Target, an S1 motif domain-containing protein from Dactylosporangium: MTRSEGWDQFAATHRAGDVVDGVVTRLAPFGVFLYVGGDVPALLVTDARPAVGTTLPVRVKEIDPVKHRVALTEA

Starting binder, a nanobody (VHH): QVQLQESGGGLVQAGGSLRVSCAASGRTVSEIVIAWFRQAPGKEREFLAAMFRRGSTSYGDSVRGRFTISRDYAKNSVDLQLDGLRPEDTAVYYCAANDPRSTRTLGDYFGYWGQGTQVTVSS

Modelled complex:
């Protein structure tokens, strides 16, 4: 897959600095992978270990138009 | 902007120890996340350890118990102590930073990288 189904809407309606809800999909040693905008892949670099499936507020750092993914910071 | 410079690589015998250091400029090490990675020829880049802003740490599975990450505020560095070294630890060791205030990611979740330092472990 080259992009998520919700990418176009997310990219059109959001900017760096926005706080959005993300749903945790996977934990990694350096952070937390999430979906934002329903199905847009995102990563938060953090030591937090929320359960998979948890919704948490996150801040948009960068929206990557080539890889169709979002870098996040803590809200 | 964050700039990172690795040092401390070299040649060491199997079973030996080495300390690699990641000196940061432009930000203090308490304001950013610094992580260590390595890459051996023909292999993908591998996560080793991270030092988070509040001082907690995380380790990759392959190095847990052998490598120790630490922060030195006087040198503004994040160091990785490499103990129990094996020939398969031979690689270029890189540090990387994630700065929550910076918009520079360039499609990379760690937006800043050092040039790397070679660690070679002989049998």

The site spanned several target strands and adjoining loops. The binder's CDR2 and framework Phe47 met target loop residues Pro29, Phe30, Thr46 and Asp47. CDR1 touched target Val45, while CDR3 lay across hydrophobic Leu43, Val45 and Ala71 and charged Lys61, Glu62 and Arg69 on the target's strands.

All structures and binding effects here were computed, and none was measured in a laboratory. Numbering is sequential along each chain and follows no antibody scheme. Each mutant was made from and compared with the reference, the best binder so far, initially the starting design.

The first mutant was p.Val33Leu/p.Thr105Glu/p.Leu106Tyr. In CDR1, Val33 had rested against target Val45; in CDR3, Thr105 had hydrogen-bonded to target Glu62, which Leu106 only grazed. The mutant scored below the reference. Leu33 kept its contact and Tyr106 stayed marginal. Glu105 formed a salt bridge with target Lys61 but lost the bonds to Glu62, possibly because the two acids repelled each other.

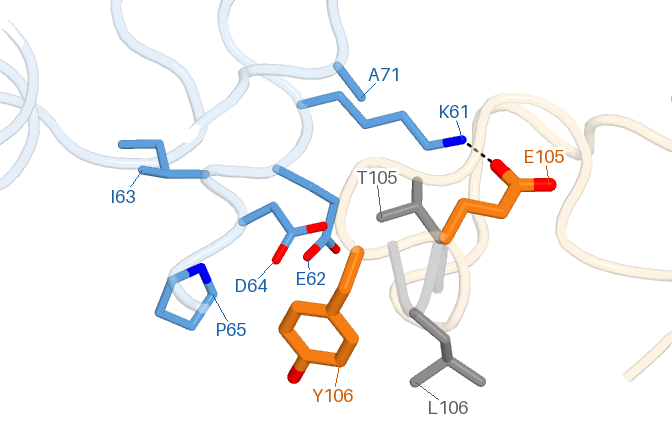
Binder p.Thr105Glu/p.Leu106Tyr near target Lys61, Glu62 and Asp64, with old side chains gray, new ones orange and target residues blue. The close-ups each come from a single predicted structure, whose polar contacts are dashed; only those that persist from model to model count as bonds in the text.

In p.Ser102Glu/p.Tyr109Gln, both mutations fell in CDR3. Ser102 had made a backbone hydrogen bond to target Lys61, and Tyr109 had covered target Leu43, Arg69 and Ala71, hydrogen-bonding to the arginine. The result was a predicted loss. Glu102 preserved the backbone bond, but Gln109 touched only target Phe30 and Leu43, suggesting that a flexible amide was a poor substitute for the broad ring.

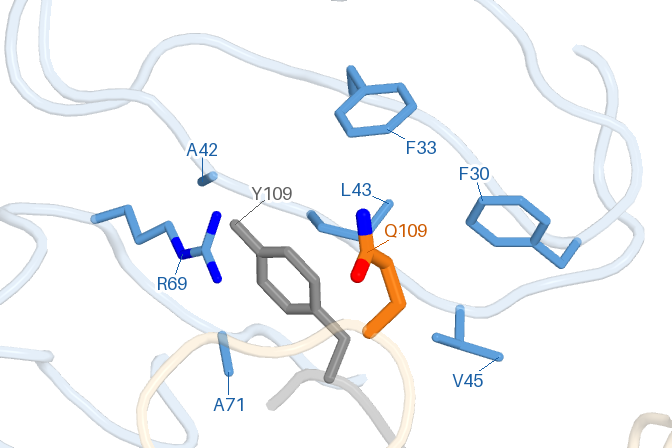
Binder p.Tyr109Gln with target Phe30, Leu43 and Arg69.

The mutant p.Asp99Glu/p.Ser102Tyr/p.Tyr109Gly changed the same two residues plus Asp99, another CDR3 backbone partner of target Lys61. It was predicted to bind worse. Glu99 kept its bond, Tyr102 found no stable partner, and Gly109 merely skimmed target Leu43 and Val45. Removing the ring probably left that hydrophobic surface poorly covered.

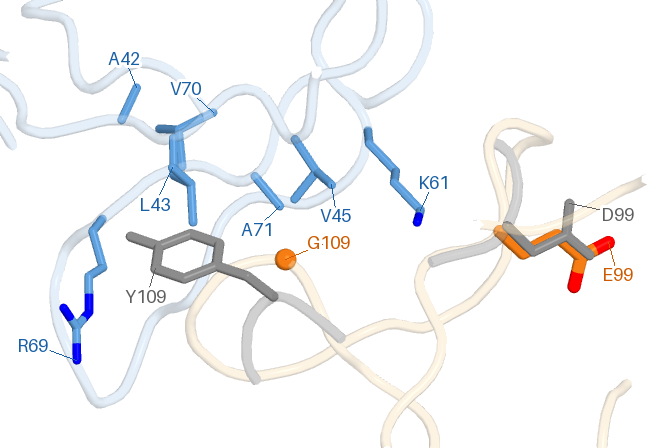
Binder p.Asp99Glu/p.Tyr109Gly with target Leu43, Lys61 and Arg69.

In CDR2, p.Phe52Ala/p.Ser58Phe replaced a ring lying against target Phe30, Thr46 and Asp47 and a serine hydrogen-bonded to the backbone of target Pro29. This was predicted to be severely damaging. The binder could not be placed reliably, so its new contacts were unknown. A cavity at position 52 or crowding at 58 could have been responsible.

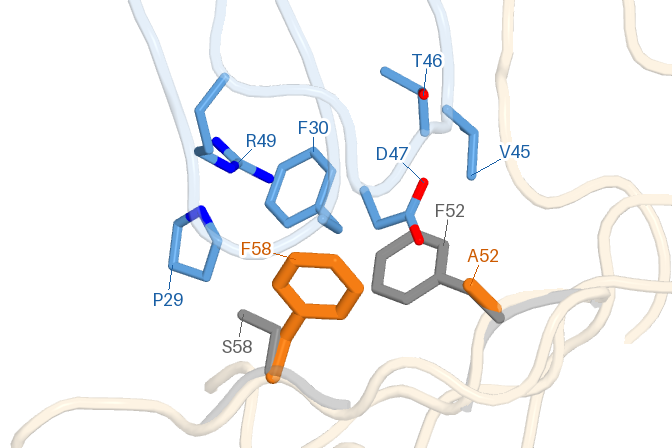
Binder p.Phe52Ala/p.Ser58Phe laid onto the reference pose, with target Pro29, Phe30 and Asp47.

The pair p.Ser56Ile/p.Ser58Gly removed two CDR2 hydroxyls, from serines hydrogen-bonded to target Asp47 and Pro29 respectively. It scored below the reference. Ile56 leaned on Asp47 without a hydrogen bond, and Gly58 hardly reached Pro29. Binder Leu106 gained contact with target Glu62, but binder Tyr109 lost its bond to target Arg69. The added packing apparently did not repay the lost polar contacts.

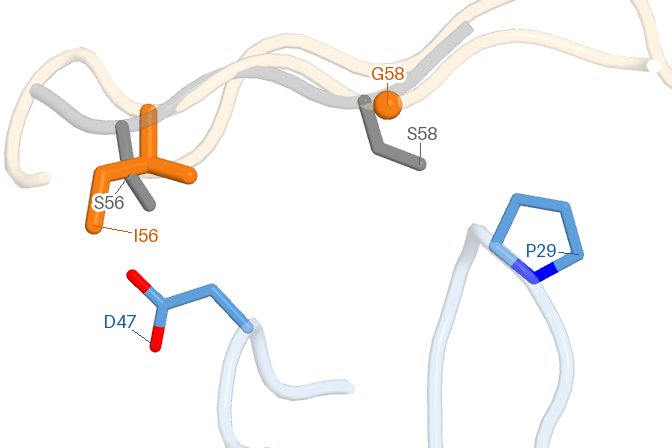
Binder p.Ser56Ile/p.Ser58Gly beside target Pro29 and Asp47.

With p.Phe52His/p.Ser56Ala, the CDR2 ring against target Phe30, Thr46 and Asp47 changed together with the serine bonded to Asp47. A predicted loss followed. His52 retained the same neighbors, plausibly because it was also flat and aromatic, whereas Ala56 could only touch Asp47. The missing hydrogen bond may have contributed, as may the loss of CDR3 interactions with target Arg69 and Val45.

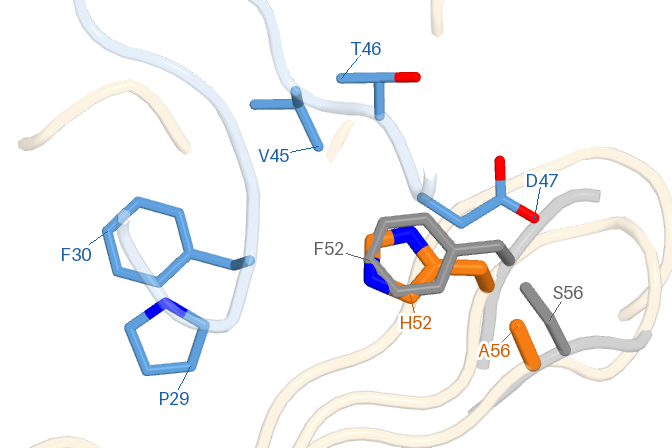
Binder p.Phe52His/p.Ser56Ala with target Phe30, Thr46 and Asp47.

Next, p.Phe52Asn/p.Ser102Arg altered that ring beside target Phe30 and the CDR3 serine with a backbone bond to target Lys61. The mutant was predicted to bind far worse, and no dependable arrangement of the complex emerged. A small polar amide may have failed to cover Phe30, although placing arginine near Lys61 could also have been costly.

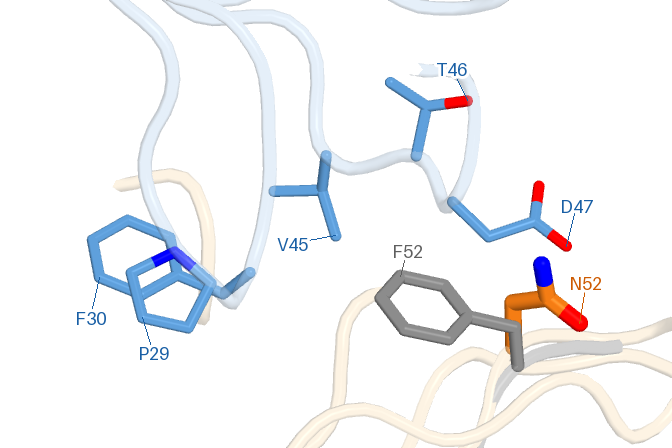
Binder p.Phe52Asn laid onto the reference pose, with target Phe30, Thr46 and Asp47.

The mutations p.Phe52Lys/p.Asn98His/p.Phe110Leu surrounded one hydrophobic patch. Phe52 had touched target Phe30, CDR3 Asn98 had touched target Val45, and CDR3 Phe110 had reached both. The predicted loss was large, and the binder's position became uncertain. Removing two aromatic rings from this patch while adding a charge was a likely cause.

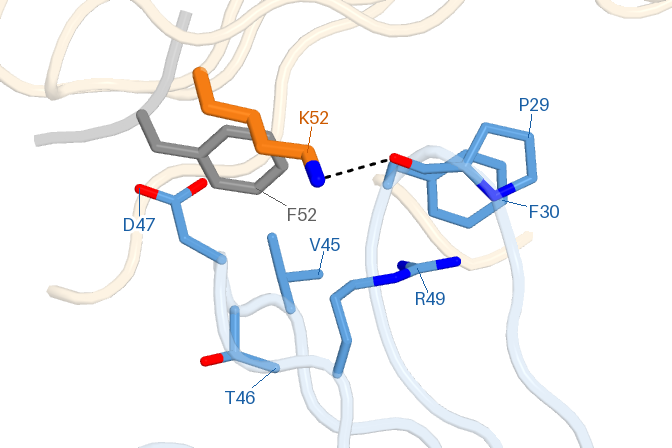
Binder p.Phe52Lys near target Phe30, Val45 and Asp47.

In p.Phe52Leu/p.Asn98Ser, the ring beside target Phe30 became an aliphatic side chain, and the asparagine against target Val45 was shortened. This mutant scored far below the reference. Its contacts could not be assigned with confidence. Hydrophobicity alone may have been insufficient at position 52, though the effect of Ser98 could not be separated.

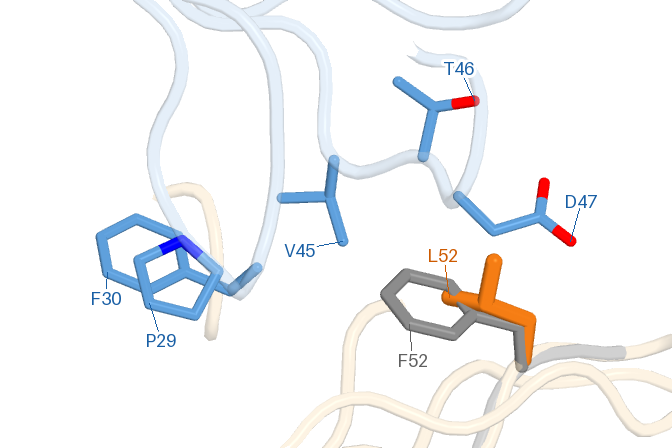
Binder p.Phe52Leu laid onto the reference pose, with target Phe30, Val45 and Thr46.

The mutant p.Ser56Tyr/p.Pro100Ile/p.Thr103Val spanned CDR2 and CDR3. Ser56 had bonded to target Asp47, Pro100 had rested on target Thr73, and Thr103 had brushed target Lys61 and Glu62. The combination was predicted to be highly damaging. With no trustworthy model of the complex, crowding by Tyr56 and loss of proline's restraint on CDR3 remained only possible explanations.

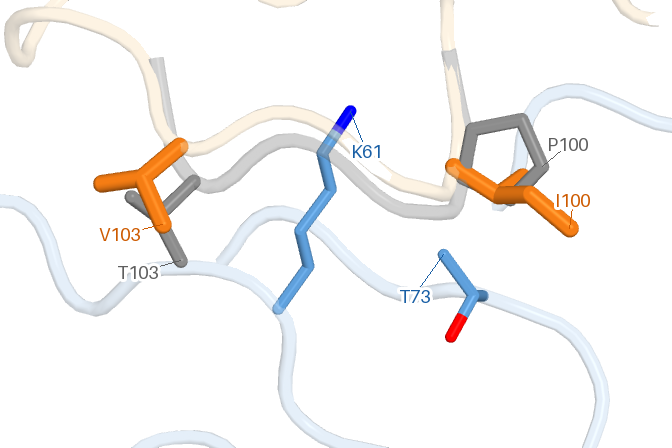
Binder p.Pro100Ile/p.Thr103Val with target Lys61 and Thr73.

Within CDR3, p.Asn98Asp/p.Thr103Tyr replaced the asparagine on target Val45 and the threonine at the edge of target Lys61 and Glu62. It gave a predicted gain and became the reference. Asp98 kept the Val45 contact and added a salt bridge to Lys61, while Tyr103 lay against target Ala16 and Lys61. Binder Asp108 also gained a backbone bond to target Arg69, and binder Tyr109 reached target Phe30. Aspartate plausibly helped by supplying a complementary charge with little change in shape, but the tyrosine may have contributed too.

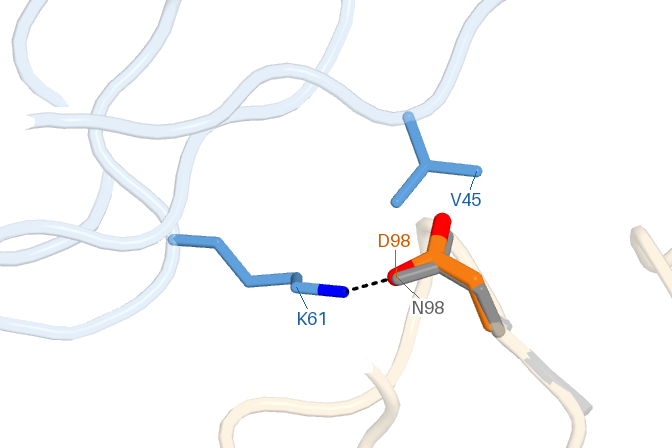
Binder p.Asn98Asp with target Val45 and Lys61.

On this background came p.Phe52Ile/p.Thr105His/p.Leu106Arg. Phe52 had contacted target Phe30, Thr46 and Asp47; Thr105 had bonded to target Glu62 and touched Ala71; Leu106 had grazed target Glu62 and Asp64. Predicted binding was far worse, with no well-defined placement. Branched isoleucine may have fitted poorly where a flat ring had been, although the CDR3 mutations could have shared the blame.

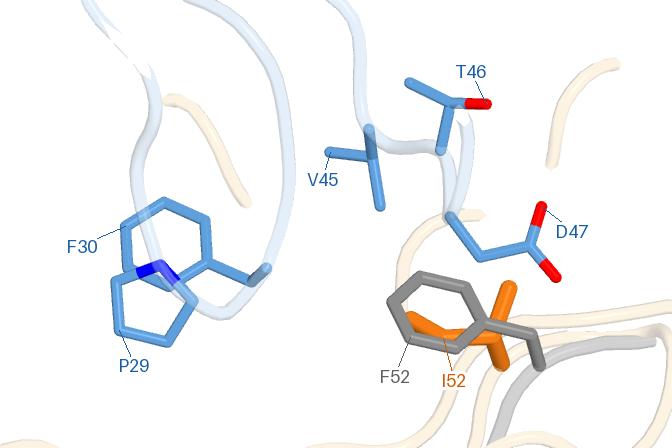
Binder p.Phe52Ile near target Phe30, Thr46 and Asp47.

The pair p.Asp98Tyr/p.Tyr103Thr exchanged the acid paired with target Lys61 and the ring lying on target Ala16 and Lys61. It was predicted to be damaging. Tyr98 touched target Val45 and Lys61 and hydrogen-bonded to the backbone of target Leu72, while Thr103 made little contact. The salt bridge disappeared, as did some contacts of binder Asp108, Tyr109 and Phe110, losses that probably outweighed the additions.

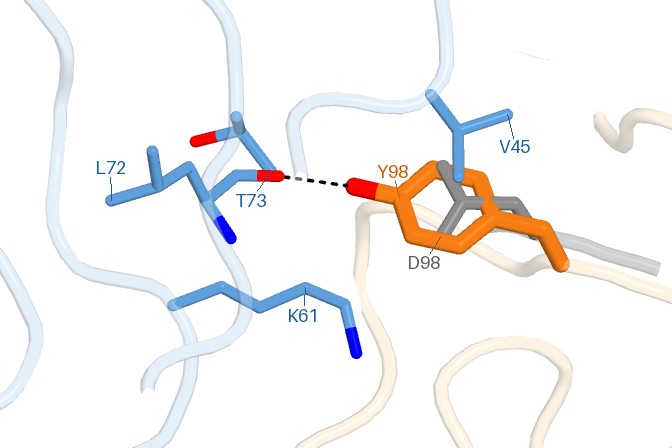
Binder p.Asp98Tyr with target Val45, Lys61 and Leu72.

In p.Tyr103Thr/p.Thr105Val, the same ring was taken off target Ala16 and Lys61, and the threonine bonded to target Glu62 lost its hydroxyl. This was predicted to be tolerated, scoring about level with the reference, which was retained. Thr103 made only glancing contacts, and the similarly shaped Val105 kept the backbone bond to Glu62. Neither ring nor hydroxyl seemed essential here, which pointed to position 98 as the likelier source of the preceding loss.

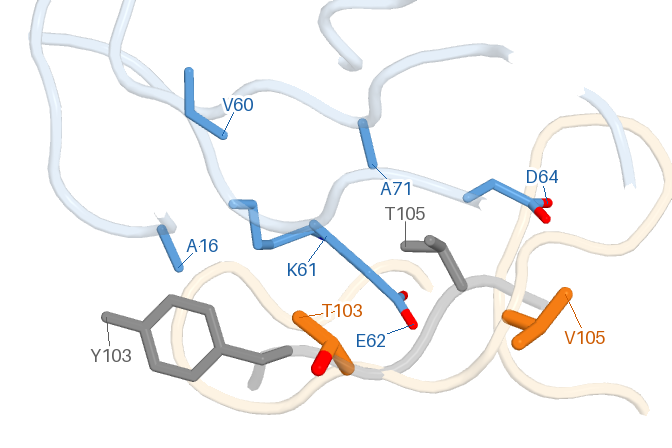
Binder p.Tyr103Thr/p.Thr105Val with target Ala16, Lys61 and Glu62.

The mutant p.Arg54Met/p.Tyr103Gln changed a CDR2 arginine salt-bridged to target Asp47 and the tyrosine on target Ala16 and Lys61. It scored above the reference and replaced it. Met54 had no persistent target contact, Gln103 settled against target Glu62, and binder Asp108 lost its backbone bond to target Arg69. These contacts did not explain the gain.

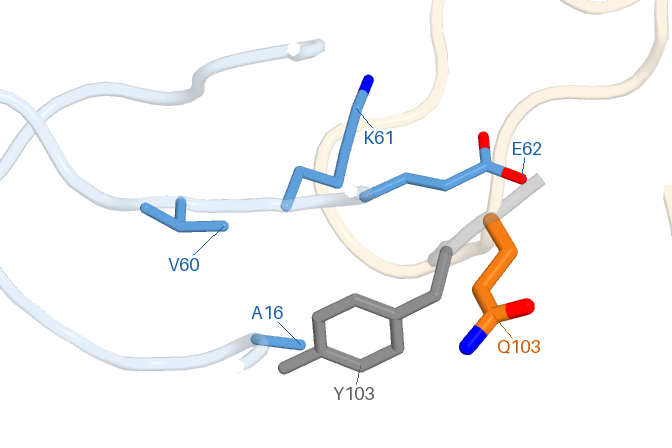
Binder p.Tyr103Gln near target Ala16, Lys61 and Glu62.

Three CDR3 residues changed in p.Gln103Tyr/p.Thr105Val/p.Leu106Gly. Gln103 had rested on target Glu62, which Thr105 by then only brushed, and Leu106 had skimmed target Asp64 and Lys67. The set was predicted to be advantageous and was carried forward. Tyr103 spread over target Lys61, Glu62, Asp64 and Ala71, and Val105 over target Glu62, Asp64, Pro65 and Val66. Gly106 made a backbone hydrogen bond to Asp64, while binder Gly107 lost its own to target Arg69. Glycine's flexibility may have let the neighboring side chains sit closer to the target.

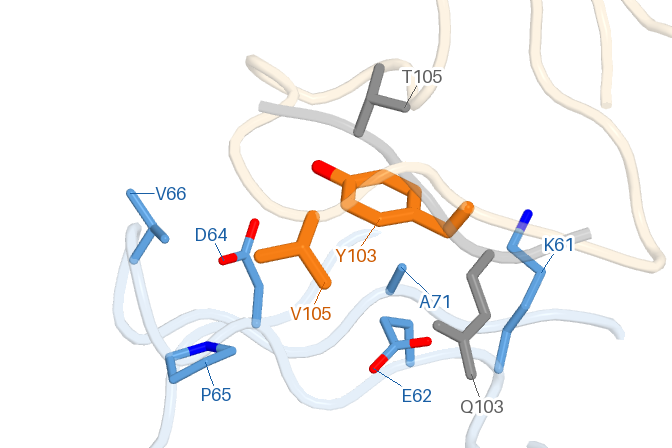
Binder p.Gln103Tyr/p.Thr105Val with target Glu62, Asp64, Pro65 and Val66.

In p.Val33Asn/p.Tyr109His, more polar residues replaced the CDR1 valine on target Val45 and the CDR3 tyrosine on target Phe33, Leu43 and Arg69. The outcome was a large predicted loss. Asn33 still touched Val45, and His109 kept Leu43 and hydrogen-bonded to Arg69 but no longer reached Phe33. Binder Tyr103 and Val105 lost some earlier contacts, although binder Arg53 gained a salt bridge to target Glu74. Poorer hydrophobic coverage at either mutated position was a plausible reason.

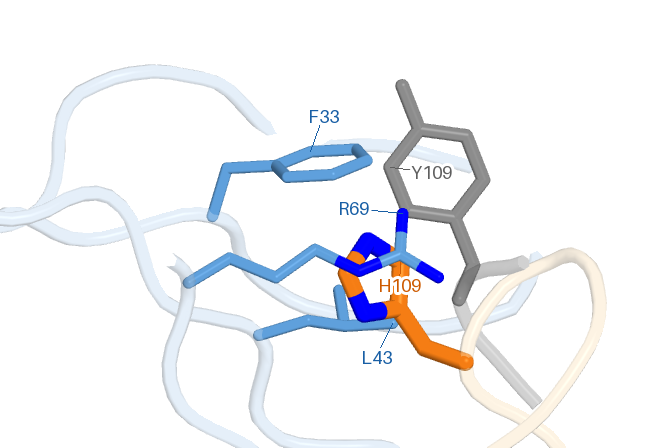
Binder p.Tyr109His with target Phe33, Leu43 and Arg69.

The best design overall carried p.Arg54Met/p.Asn98Asp/p.Thr103Tyr/p.Thr105Val/p.Leu106Gly. It was predicted to bind far better than the starting nanobody, and its interface was modelled with confidence.

Final sequence: QVQLQESGGGLVQAGGSLRVSCAASGRTVSEIVIAWFRQAPGKEREFLAAMFRMGSTSYGDSVRGRFTISRDYAKNSVDLQLDGLRPEDTAVYYCAADDPRSYRVGGDYFGYWGQGTQVTVSS

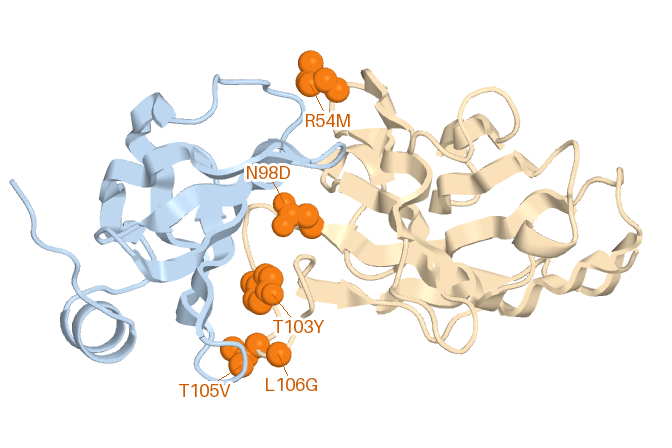
The whole final complex, with the target pale blue, the binder pale orange and side chains that differ from the start as orange spheres.

Against this target, the predictions favored aromatic cover of the hydrophobic surface. Binder Phe37, Phe47, Phe52 and Phe110 gathered around target Phe30, binder Tyr109 lay over target Phe33, Leu43 and Arg69, and nonpolar binder Val33 met target Val45. Around these, they favored small hydrogen-bonding serines at binder positions 56 and 58 and a short acid at 98 facing target Lys61. Binder Asp108 supplied a further salt bridge, to target Arg69. Along target residues 61 to 66, the preferred CDR3 combination was an aromatic residue at 103, a compact hydrophobic one at 105 and glycine at 106. The salt bridge from binder Arg54 appeared dispensable.

The predictions disfavored every mutant that replaced binder Phe52, with the largest losses when the replacement was not aromatic. They also disfavored all those that changed binder Val33, Ser56, Ser58 or Tyr109, and the one that put an acid at 105 beside target Glu62. Because mutations always came in groups, these preferences for individual positions remained inferences.